The target was the DUF5606 domain-containing protein from Bacteroidota bacterium.

Target sequence: MKFSEIVSITGLPGLYRVLNSKSNGVVVTGLEDGKSQFISVRVHAISNLESISMYMKDGETRELKFIFSDMLKMENDTPPADSKASNDELRNYFKKIEPNHDTERVHVSDIKKAIKWYHILKSNNLIKSEEDWKKEEGTAEEEDKKEG

Starting minibinder sequence: QFLERDFAGVDDQSNTILGILVREAREALASGNKNYDEVLRLLYEYVRLEQAGASEDAIGDVLQRFFDAPAEGQ

A model of the two together, with the target as the first chain:
Amino acid sequence: MKFSEIVSITGLPGLYRVLNSKSNGVVVTGLEDGKSQFISVRVHAISNLESISMYMKDGETRELKFIFSDMLKMENDTPPADSKASNDELRNYFKKIEPNHDTERVHVSDIKKAIKWYHILKSNNLIKSEEDWKKEEGTAEEEDKKEG
Amino acid sequence: QFLERDFAGVDDQSNTILGILVREAREALASGNKNYDEVLRLLYEYVRLEQAGASEDAIGDVLQRFFDAPAEGQ
Repeated sequence: MKFSEIVSITGLPGLYRVLNSKSNGVVVTGLEDGKSQFISVRVHAISNLESISMYMKDGETRELKFIFSDMLKMENDTPPADSKASNDELRNYFKKIEPNHDTERVHVSDIKKAIKWYHILKSNNLIKSEEDWKKEEGTAEEEDKKEG
Repeated sequence: QFLERDFAGVDDQSNTILGILVREAREALASGNKNYDEVLRLLYEYVRLEQAGASEDAIGDVLQRFFDAPAEGQ
């Protein structure tokens, strides 16, 4: 199971693995319940999690997967806030994880969602370090150089 | 019975559509799912529609009903 196979589905909680794609929809399995469904693209918006980004203060964006990496790296020193925690607690947690996030565009509901998704992804061993992800995306040629 | 007769050769560990459907049907049978007869009927309907070259919308409708049936029988 690869991170690139993970999607969010508008109107449905949680995260899903795409098993098979058709032009009019996808067959998915829920990462929490393991149940399979057919999701029509006419009914639901389907977003590849790897393509989702968060707004930064400087008008830039940062891919959410790297924020998950920071949450994992820092978990022992800065454990995630409870998703039902107060708005101030949730804001304080994310300030520690990504100080550069745009607090006007990133809402408390986005923070809650990120925390819930973090736990799902962690329990499925889907979170890699930023360095490891970048190596997988761009290091095929570096490995060839070592062989060659 | 029909599942074993007609689909024994299907690789239910594959993520082909047919593989996924046979896997779900076998699980519904093994668990005594109350909607197993409907699950099986929809599996055969899927095969019939695919062989007939049915529209993507007809296939999608059958797939959605197929996955809904075992969930409702839990």

All structures and binding effects described here were predicted by computation, not measured in the laboratory.

## Round 1: D57N

D57N, in helix 4 of the binder, gave a predicted loss against the starting design, which served as the first reference. D57 had formed a salt bridge with R42 in a target loop, whereas asparagine only grazed the target's R42 and N24. The two side chains are similar in size and shape, so the missing negative charge was the likely cause.

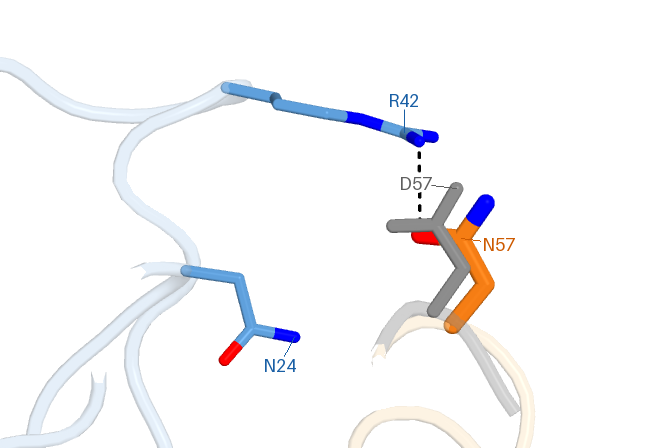
D57N beside target N24 and R42, with the old side chain in gray, the new one in orange and the target's residues in blue. Here and below, any dashes link polar atoms that lie close in one sampled model; the text goes by what most predictions agree on, which may be fewer bonds.

## Round 2: E24L

The helix 2 mutation E24L caused a large predicted loss. The binder's glutamate had made a hydrogen bond to S36 on a target strand. Leucine has no polar group to accept that bond and hardly reached the serine, which suggested that a hydrophobic side chain was a poor match for this spot.

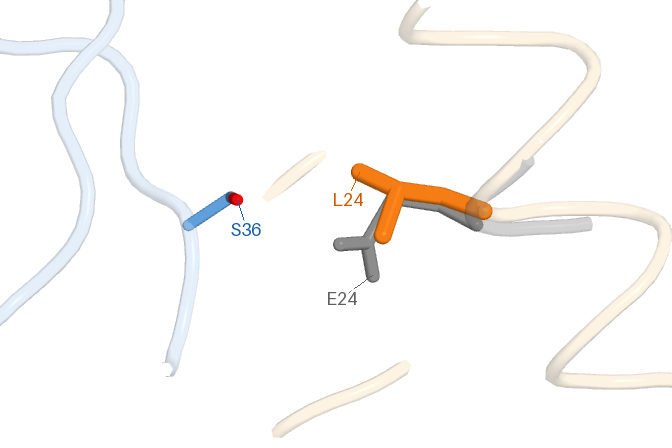
E24L with target S36.

## Round 3: N15G and E24Q

Combining N15G, in a binder loop, with E24Q led to a large predicted loss. G15 kept the backbone hydrogen bond to target N20 but, lacking a side chain, gave up the packing against target L19. Q24 was still polar, yet it did not keep the hydrogen bond to target S36. A new contact between binder I17 and target K22 did not compensate. Either mutation, or both, could have been responsible.

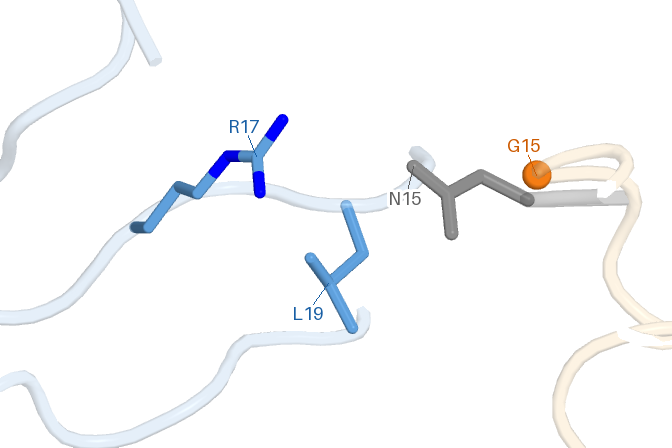
N15G with target R17 and L19.

## Round 4: R23W

A predicted loss followed R23W in helix 2. The binder's arginine had only brushed target L19, and tryptophan made no lasting contact with the target. The extra aromatic surface therefore added no packing, though so small a change in contacts did not explain the loss.

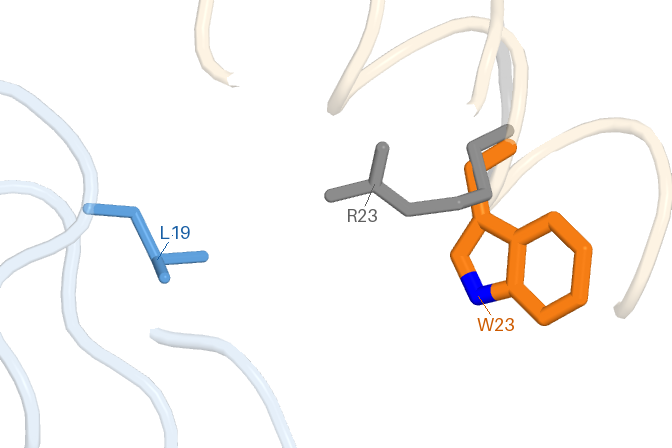
R23W near target L19.

## Round 5: R23W and F67H

Pairing R23W with F67H in helix 4 produced a large predicted loss, and the binder could no longer be placed reliably on the target. In the reference, F67 had rested against the target's strand residues V27, S36, Q37 and F38. Histidine is smaller and more polar than phenylalanine and probably covered that patch less well. Since R23W alone had cost less, F67H appeared to add to the damage.

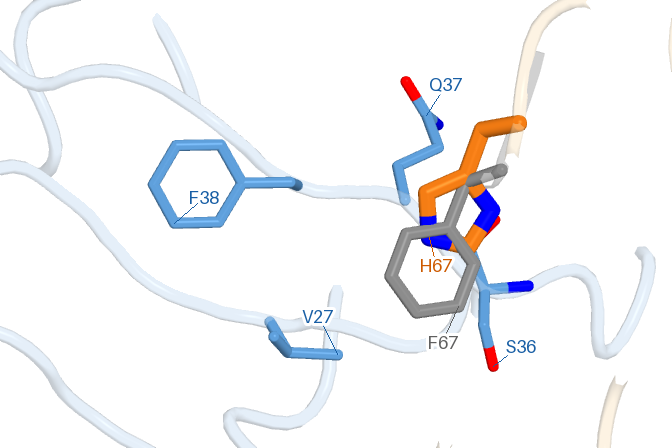
F67H, with the variant laid onto the earlier design's pose, beside target V27, S36, Q37 and F38.

## Round 6: I20Y

I20Y, in helix 2, brought a large predicted loss. The binder's isoleucine had sat against target L19 and V27, an aliphatic side chain on an aliphatic surface. With tyrosine, the modelled binding arrangement became uncertain, so its contacts could not be assessed. A longer, rigid ring ending in a hydroxyl may not have fitted the space that isoleucine filled.

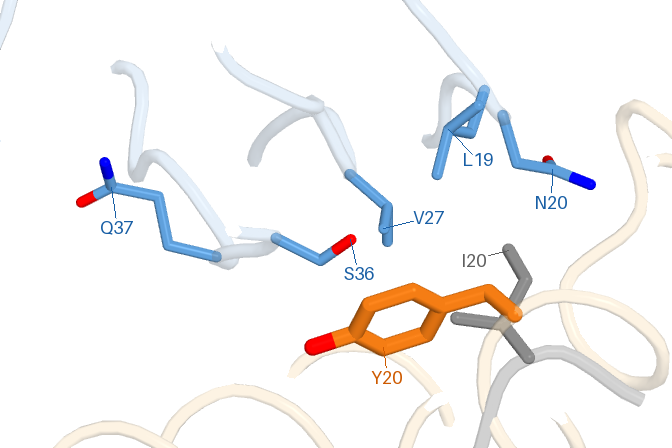
I20Y among target L19, N20, V27, S36 and Q37.

## Round 7: Q64E and F67M

Two helix 4 mutations, Q64E and F67M, together resulted in a large predicted loss and left no dependable model of the complex. Binder Q64 had been in only marginal contact with target F38, while F67 had covered the patch formed by target V27, S36, Q37 and F38. Methionine is hydrophobic but lacks a flat ring, and glutamate put a charge near the target's phenylalanine. Both variants that replaced F67 fared badly, consistent with a need for its ring, but each carried another mutation.

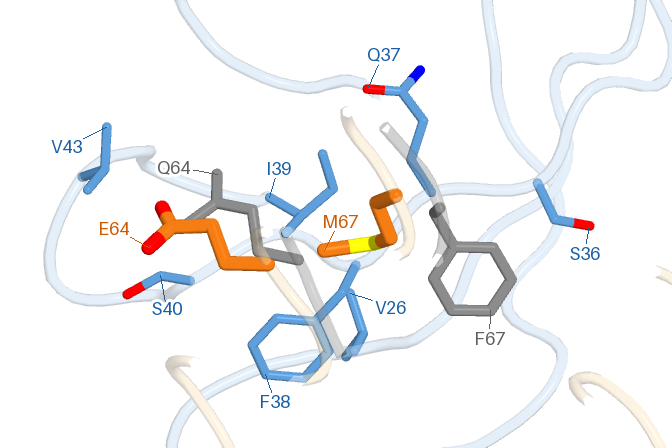
F67M and Q64E, with the variant laid onto the earlier design's pose, beside target V26, S36, Q37, F38, I39, S40 and V43.

## Round 8: G60D

G60D, in helix 4, gave a predicted gain and became the reference. Glycine had made only faint contact with target N24 and F38. Aspartate formed a salt bridge with target K22 and also lay against F38. Binder L63 gained contact with K22 as well, while binder E56 lost its backbone hydrogen bond to target N24. The gain probably came from filling an empty spot with a side chain that complemented the lysine's positive charge.

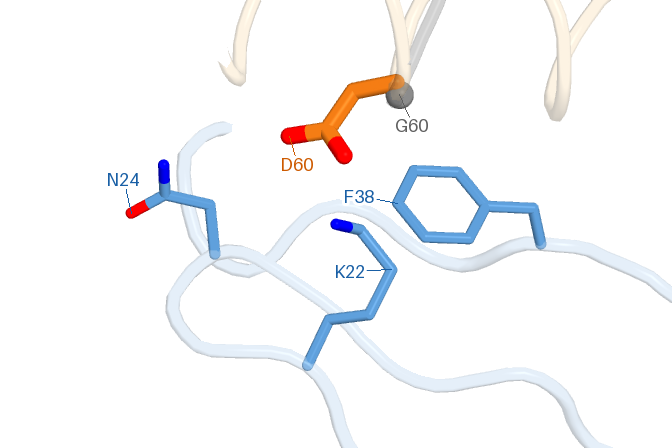
G60D with target K22, N24 and F38.

## Round 9: Q13S

The loop mutation Q13S left predicted binding essentially unchanged and was not kept. Neither glutamine nor serine engaged the target at this binder position, so exchanging one polar side chain for a shorter one had little to disturb.

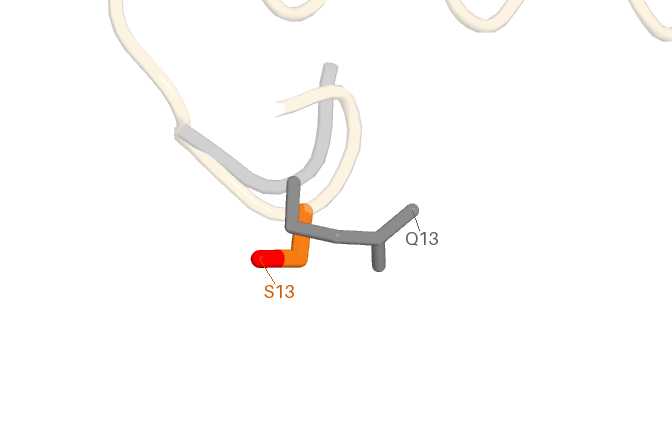
Q13S, with no target residue close enough to be drawn.

## Round 10: R23Y

R23Y came out as a predicted loss. Like tryptophan before it, tyrosine made no persistent contact in place of the arginine's light touch on target L19. The contacts again offered little explanation. Both aromatic substitutions removed a positive charge and a residue that favors helices, either of which might have mattered to the binder.

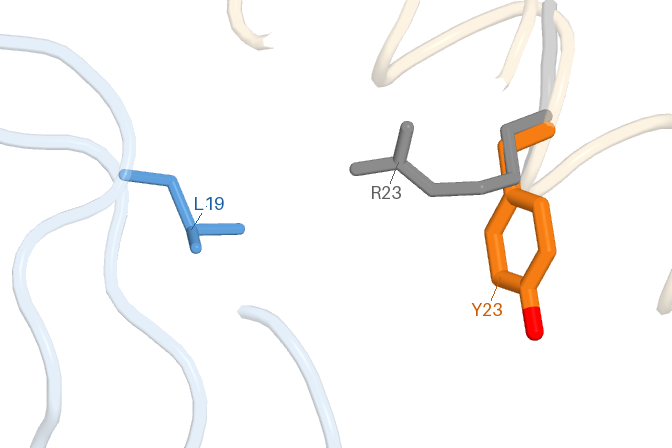
R23Y near target L19.

## Round 11: D60I

Replacing the binder's new aspartate through D60I caused a large predicted loss. Isoleucine lay against target F38 and N24 but could not form the salt bridge with target K22. Binder E56 also lost its salt bridge to that lysine and leaned on N24 instead, and binder L63 lost its K22 contact. Together with the glycine result, this suggested that position 60 needed more than bulk: the carboxylate seemed to help hold K22 among the surrounding binder side chains.

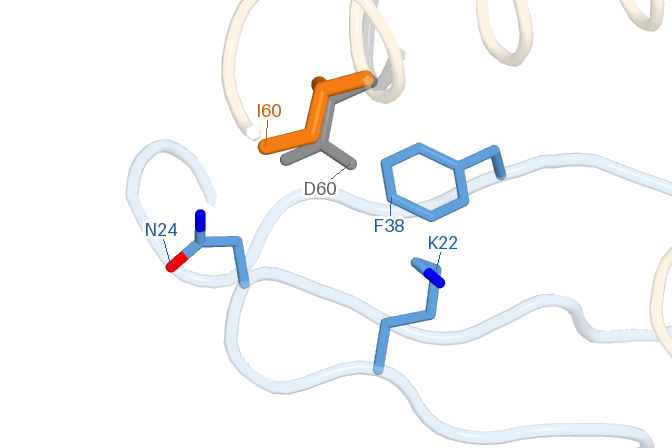
D60I with target K22, N24 and F38.

## Round 12: T16N

T16N, in the binder loop next to N15, gave a predicted loss. Threonine and asparagine both merely skimmed target N20, so the contacts did not account for the difference. The two residues prefer different backbone shapes, and an effect on the loop was one possibility.

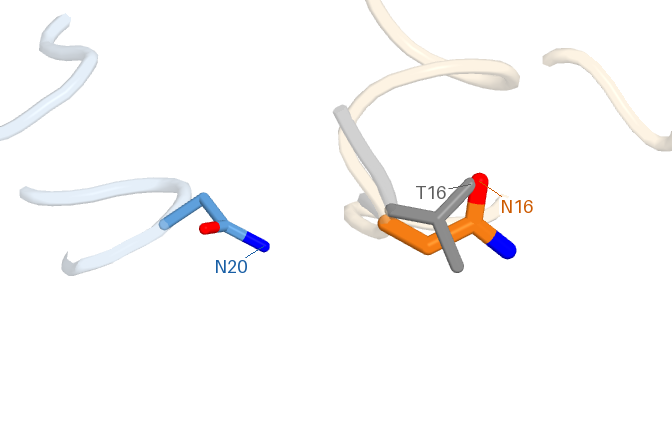
T16N beside target N20.

## Round 13: N15Q and L63A

With N15Q in the loop and L63A in helix 4, the predicted loss was large and the binder's position on the target was uncertain. In the reference, N15 had contacted target L19 and made a backbone hydrogen bond to target N20, while L63 had lain against target K22 and F38. Glutamine lengthened the loop side chain, and alanine removed most of the leucine's hydrophobic surface. The two effects could not be separated.

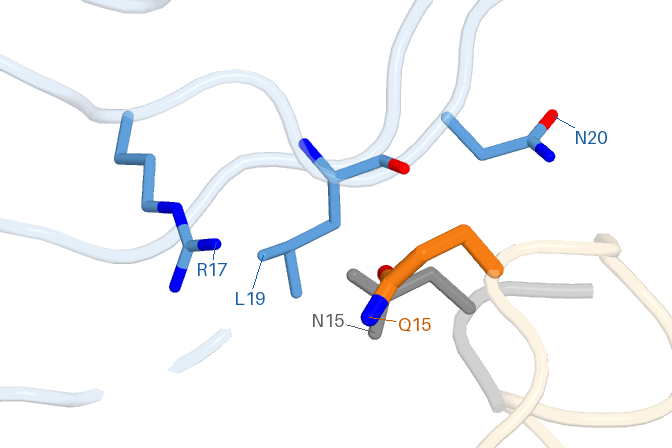
N15Q with target R17, L19 and N20.

## Round 14: F2N and P70F

F2N, in a loop near the binder's N-terminus, and P70F, in helix 4, together gave a predicted gain, and both entered the reference. Neither position held a contact with the target before or after, so the contacts did not explain the result. Removing a proline might have steadied the helix carrying F67, but neither mutation was tested alone. Binder E24 lost its hydrogen bond to target S36 in this design, which suggested that the bond itself was dispensable, at least here.

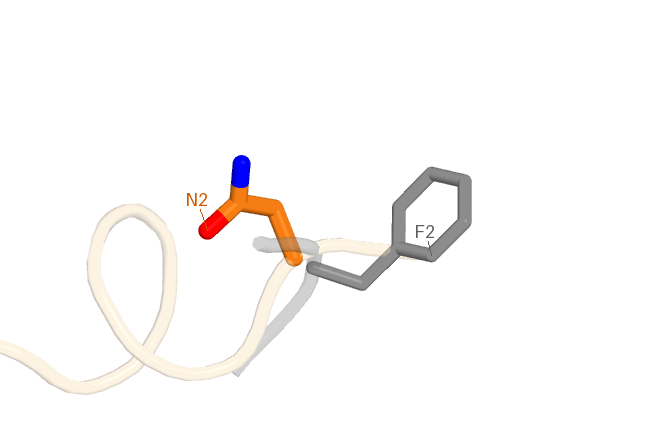
F2N, with no target residue close enough to be drawn.

## Round 15: L29R and D68E

There was no appreciable predicted change from L29R in helix 2 combined with D68E in helix 4, and the reference stayed as it was. The old and new side chains all lacked sustained contact with the target. Binder Q64, which by then rested against target F38 in the reference, lost that contact at no evident net cost.

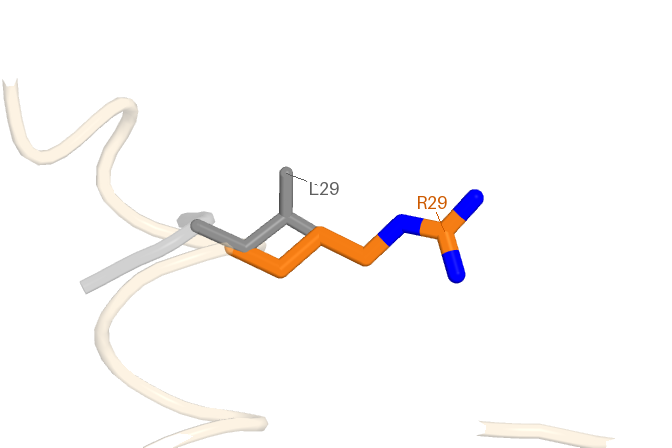
L29R, with no target residue close enough to be drawn.

## Round 16: A25V

A25V, in helix 2, was about neutral in the predictions and was not carried forward. Neither alanine nor the larger, branched valine took part in the interface, and the binder appeared to tolerate the added bulk.

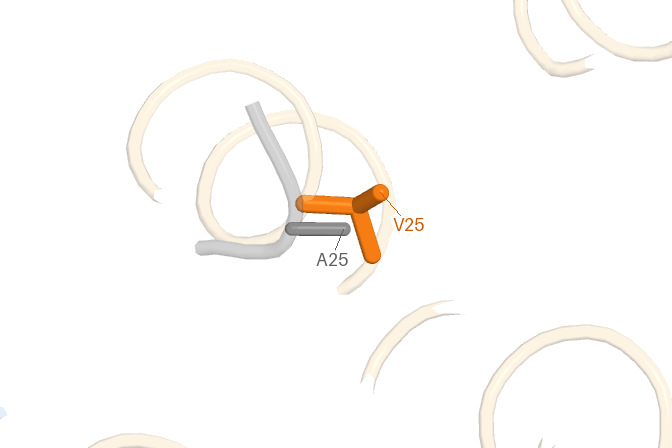
A25V, with no target residue close enough to be drawn.

## Round 17: N15Q and E56L

A large predicted loss came from N15Q together with E56L in helix 4, and no trustworthy binding arrangement emerged. Leucine removed the carboxylate through which binder E56 had paired with target K22. Glutamine again altered the loop position that had contacted target L19 and N20. N15Q was shared with round 13, but it was never tried alone, so the loss could not be assigned to either mutation.

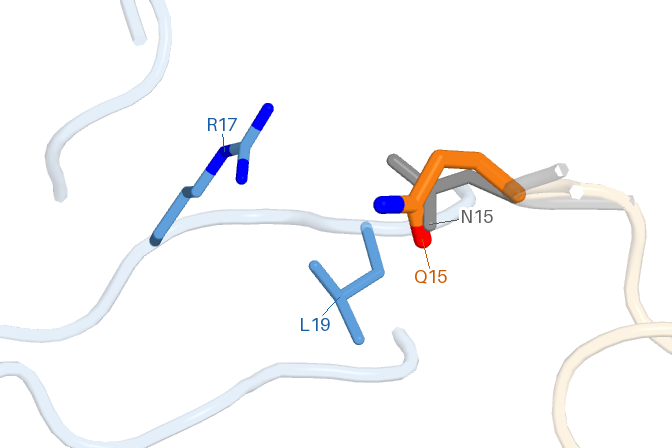
N15Q with target R17 and L19.

## Round 18: I59E

I59E, in helix 4, made little predicted difference and was not kept. Isoleucine had scarcely met target K22, whereas glutamate formed a salt bridge with it. Binder I17 also gained contact with K22, while binder Q64 lost its packing against target F38. With binder E56 and D60 already paired to that lysine in the reference, another acidic partner may have had little to add.

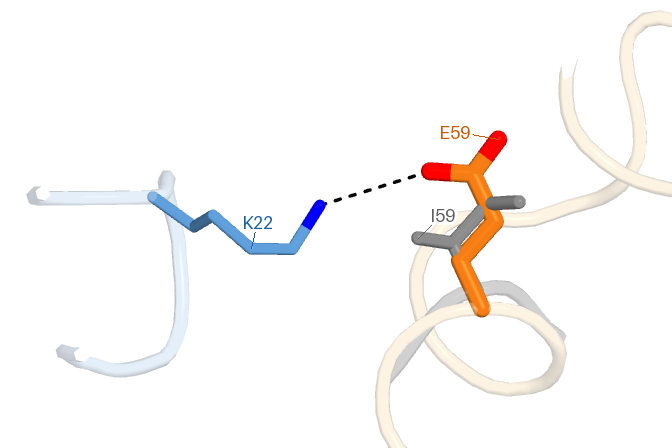
I59E with target K22.

## The resulting design

The best design was the reference from round 14, carrying F2N, G60D and P70F. It showed a large predicted gain over the starting design, and its interface was modelled with confidence.

Final sequence: QNLERDFAGVDDQSNTILGILVREAREALASGNKNYDEVLRLLYEYVRLEQAGASEDAIDDVLQRFFDAFAEGQ

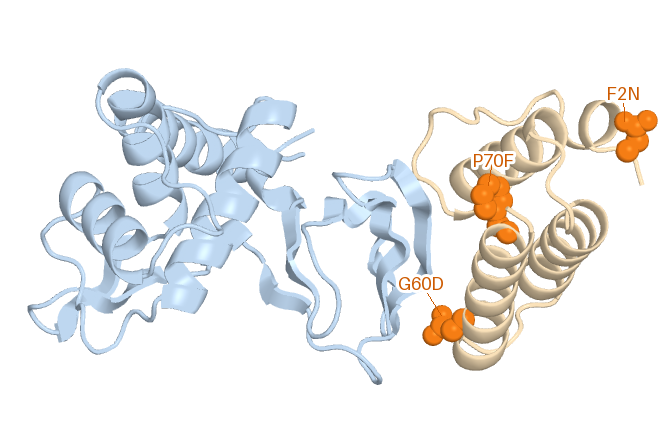
The whole final complex, with the target in pale blue, the binder in pale orange and the side chains that differ from the start as orange spheres.

## What the predictions favored

The predictions favored acidic side chains on helix 4 facing the target's basic residues: E56 and D60 against K22, and D57 against R42. Single mutations supported the charges at binder positions 57 and 60, while E56 was changed only as part of a pair. A further acid at position 59 brought no predicted gain.

On the target's strands, they favored closely fitted hydrophobic residues. Binder I20 met L19 and V27, where the evidence pointed to an aliphatic side chain of modest size. Binder L63 lay against K22 and F38, and the ring of F67 covered V27, S36, Q37 and F38, with Q64 also touching F38. The binder loop engaged target L19 and N20 through N15, with I17 alongside against N20. Support for keeping N15, L63 and F67 came only from paired mutations.

The substitutions to avoid, as predicted, were neutral residues at binder positions 57 and 60, tyrosine at 20, aromatics at 23 and asparagine at 16. Glutamate was also preferred over leucine at 24, although its hydrogen bond was absent from the final model. Mutations away from the interface were mostly neutral, apart from the favored pair F2N and P70F, whose benefit remained unexplained.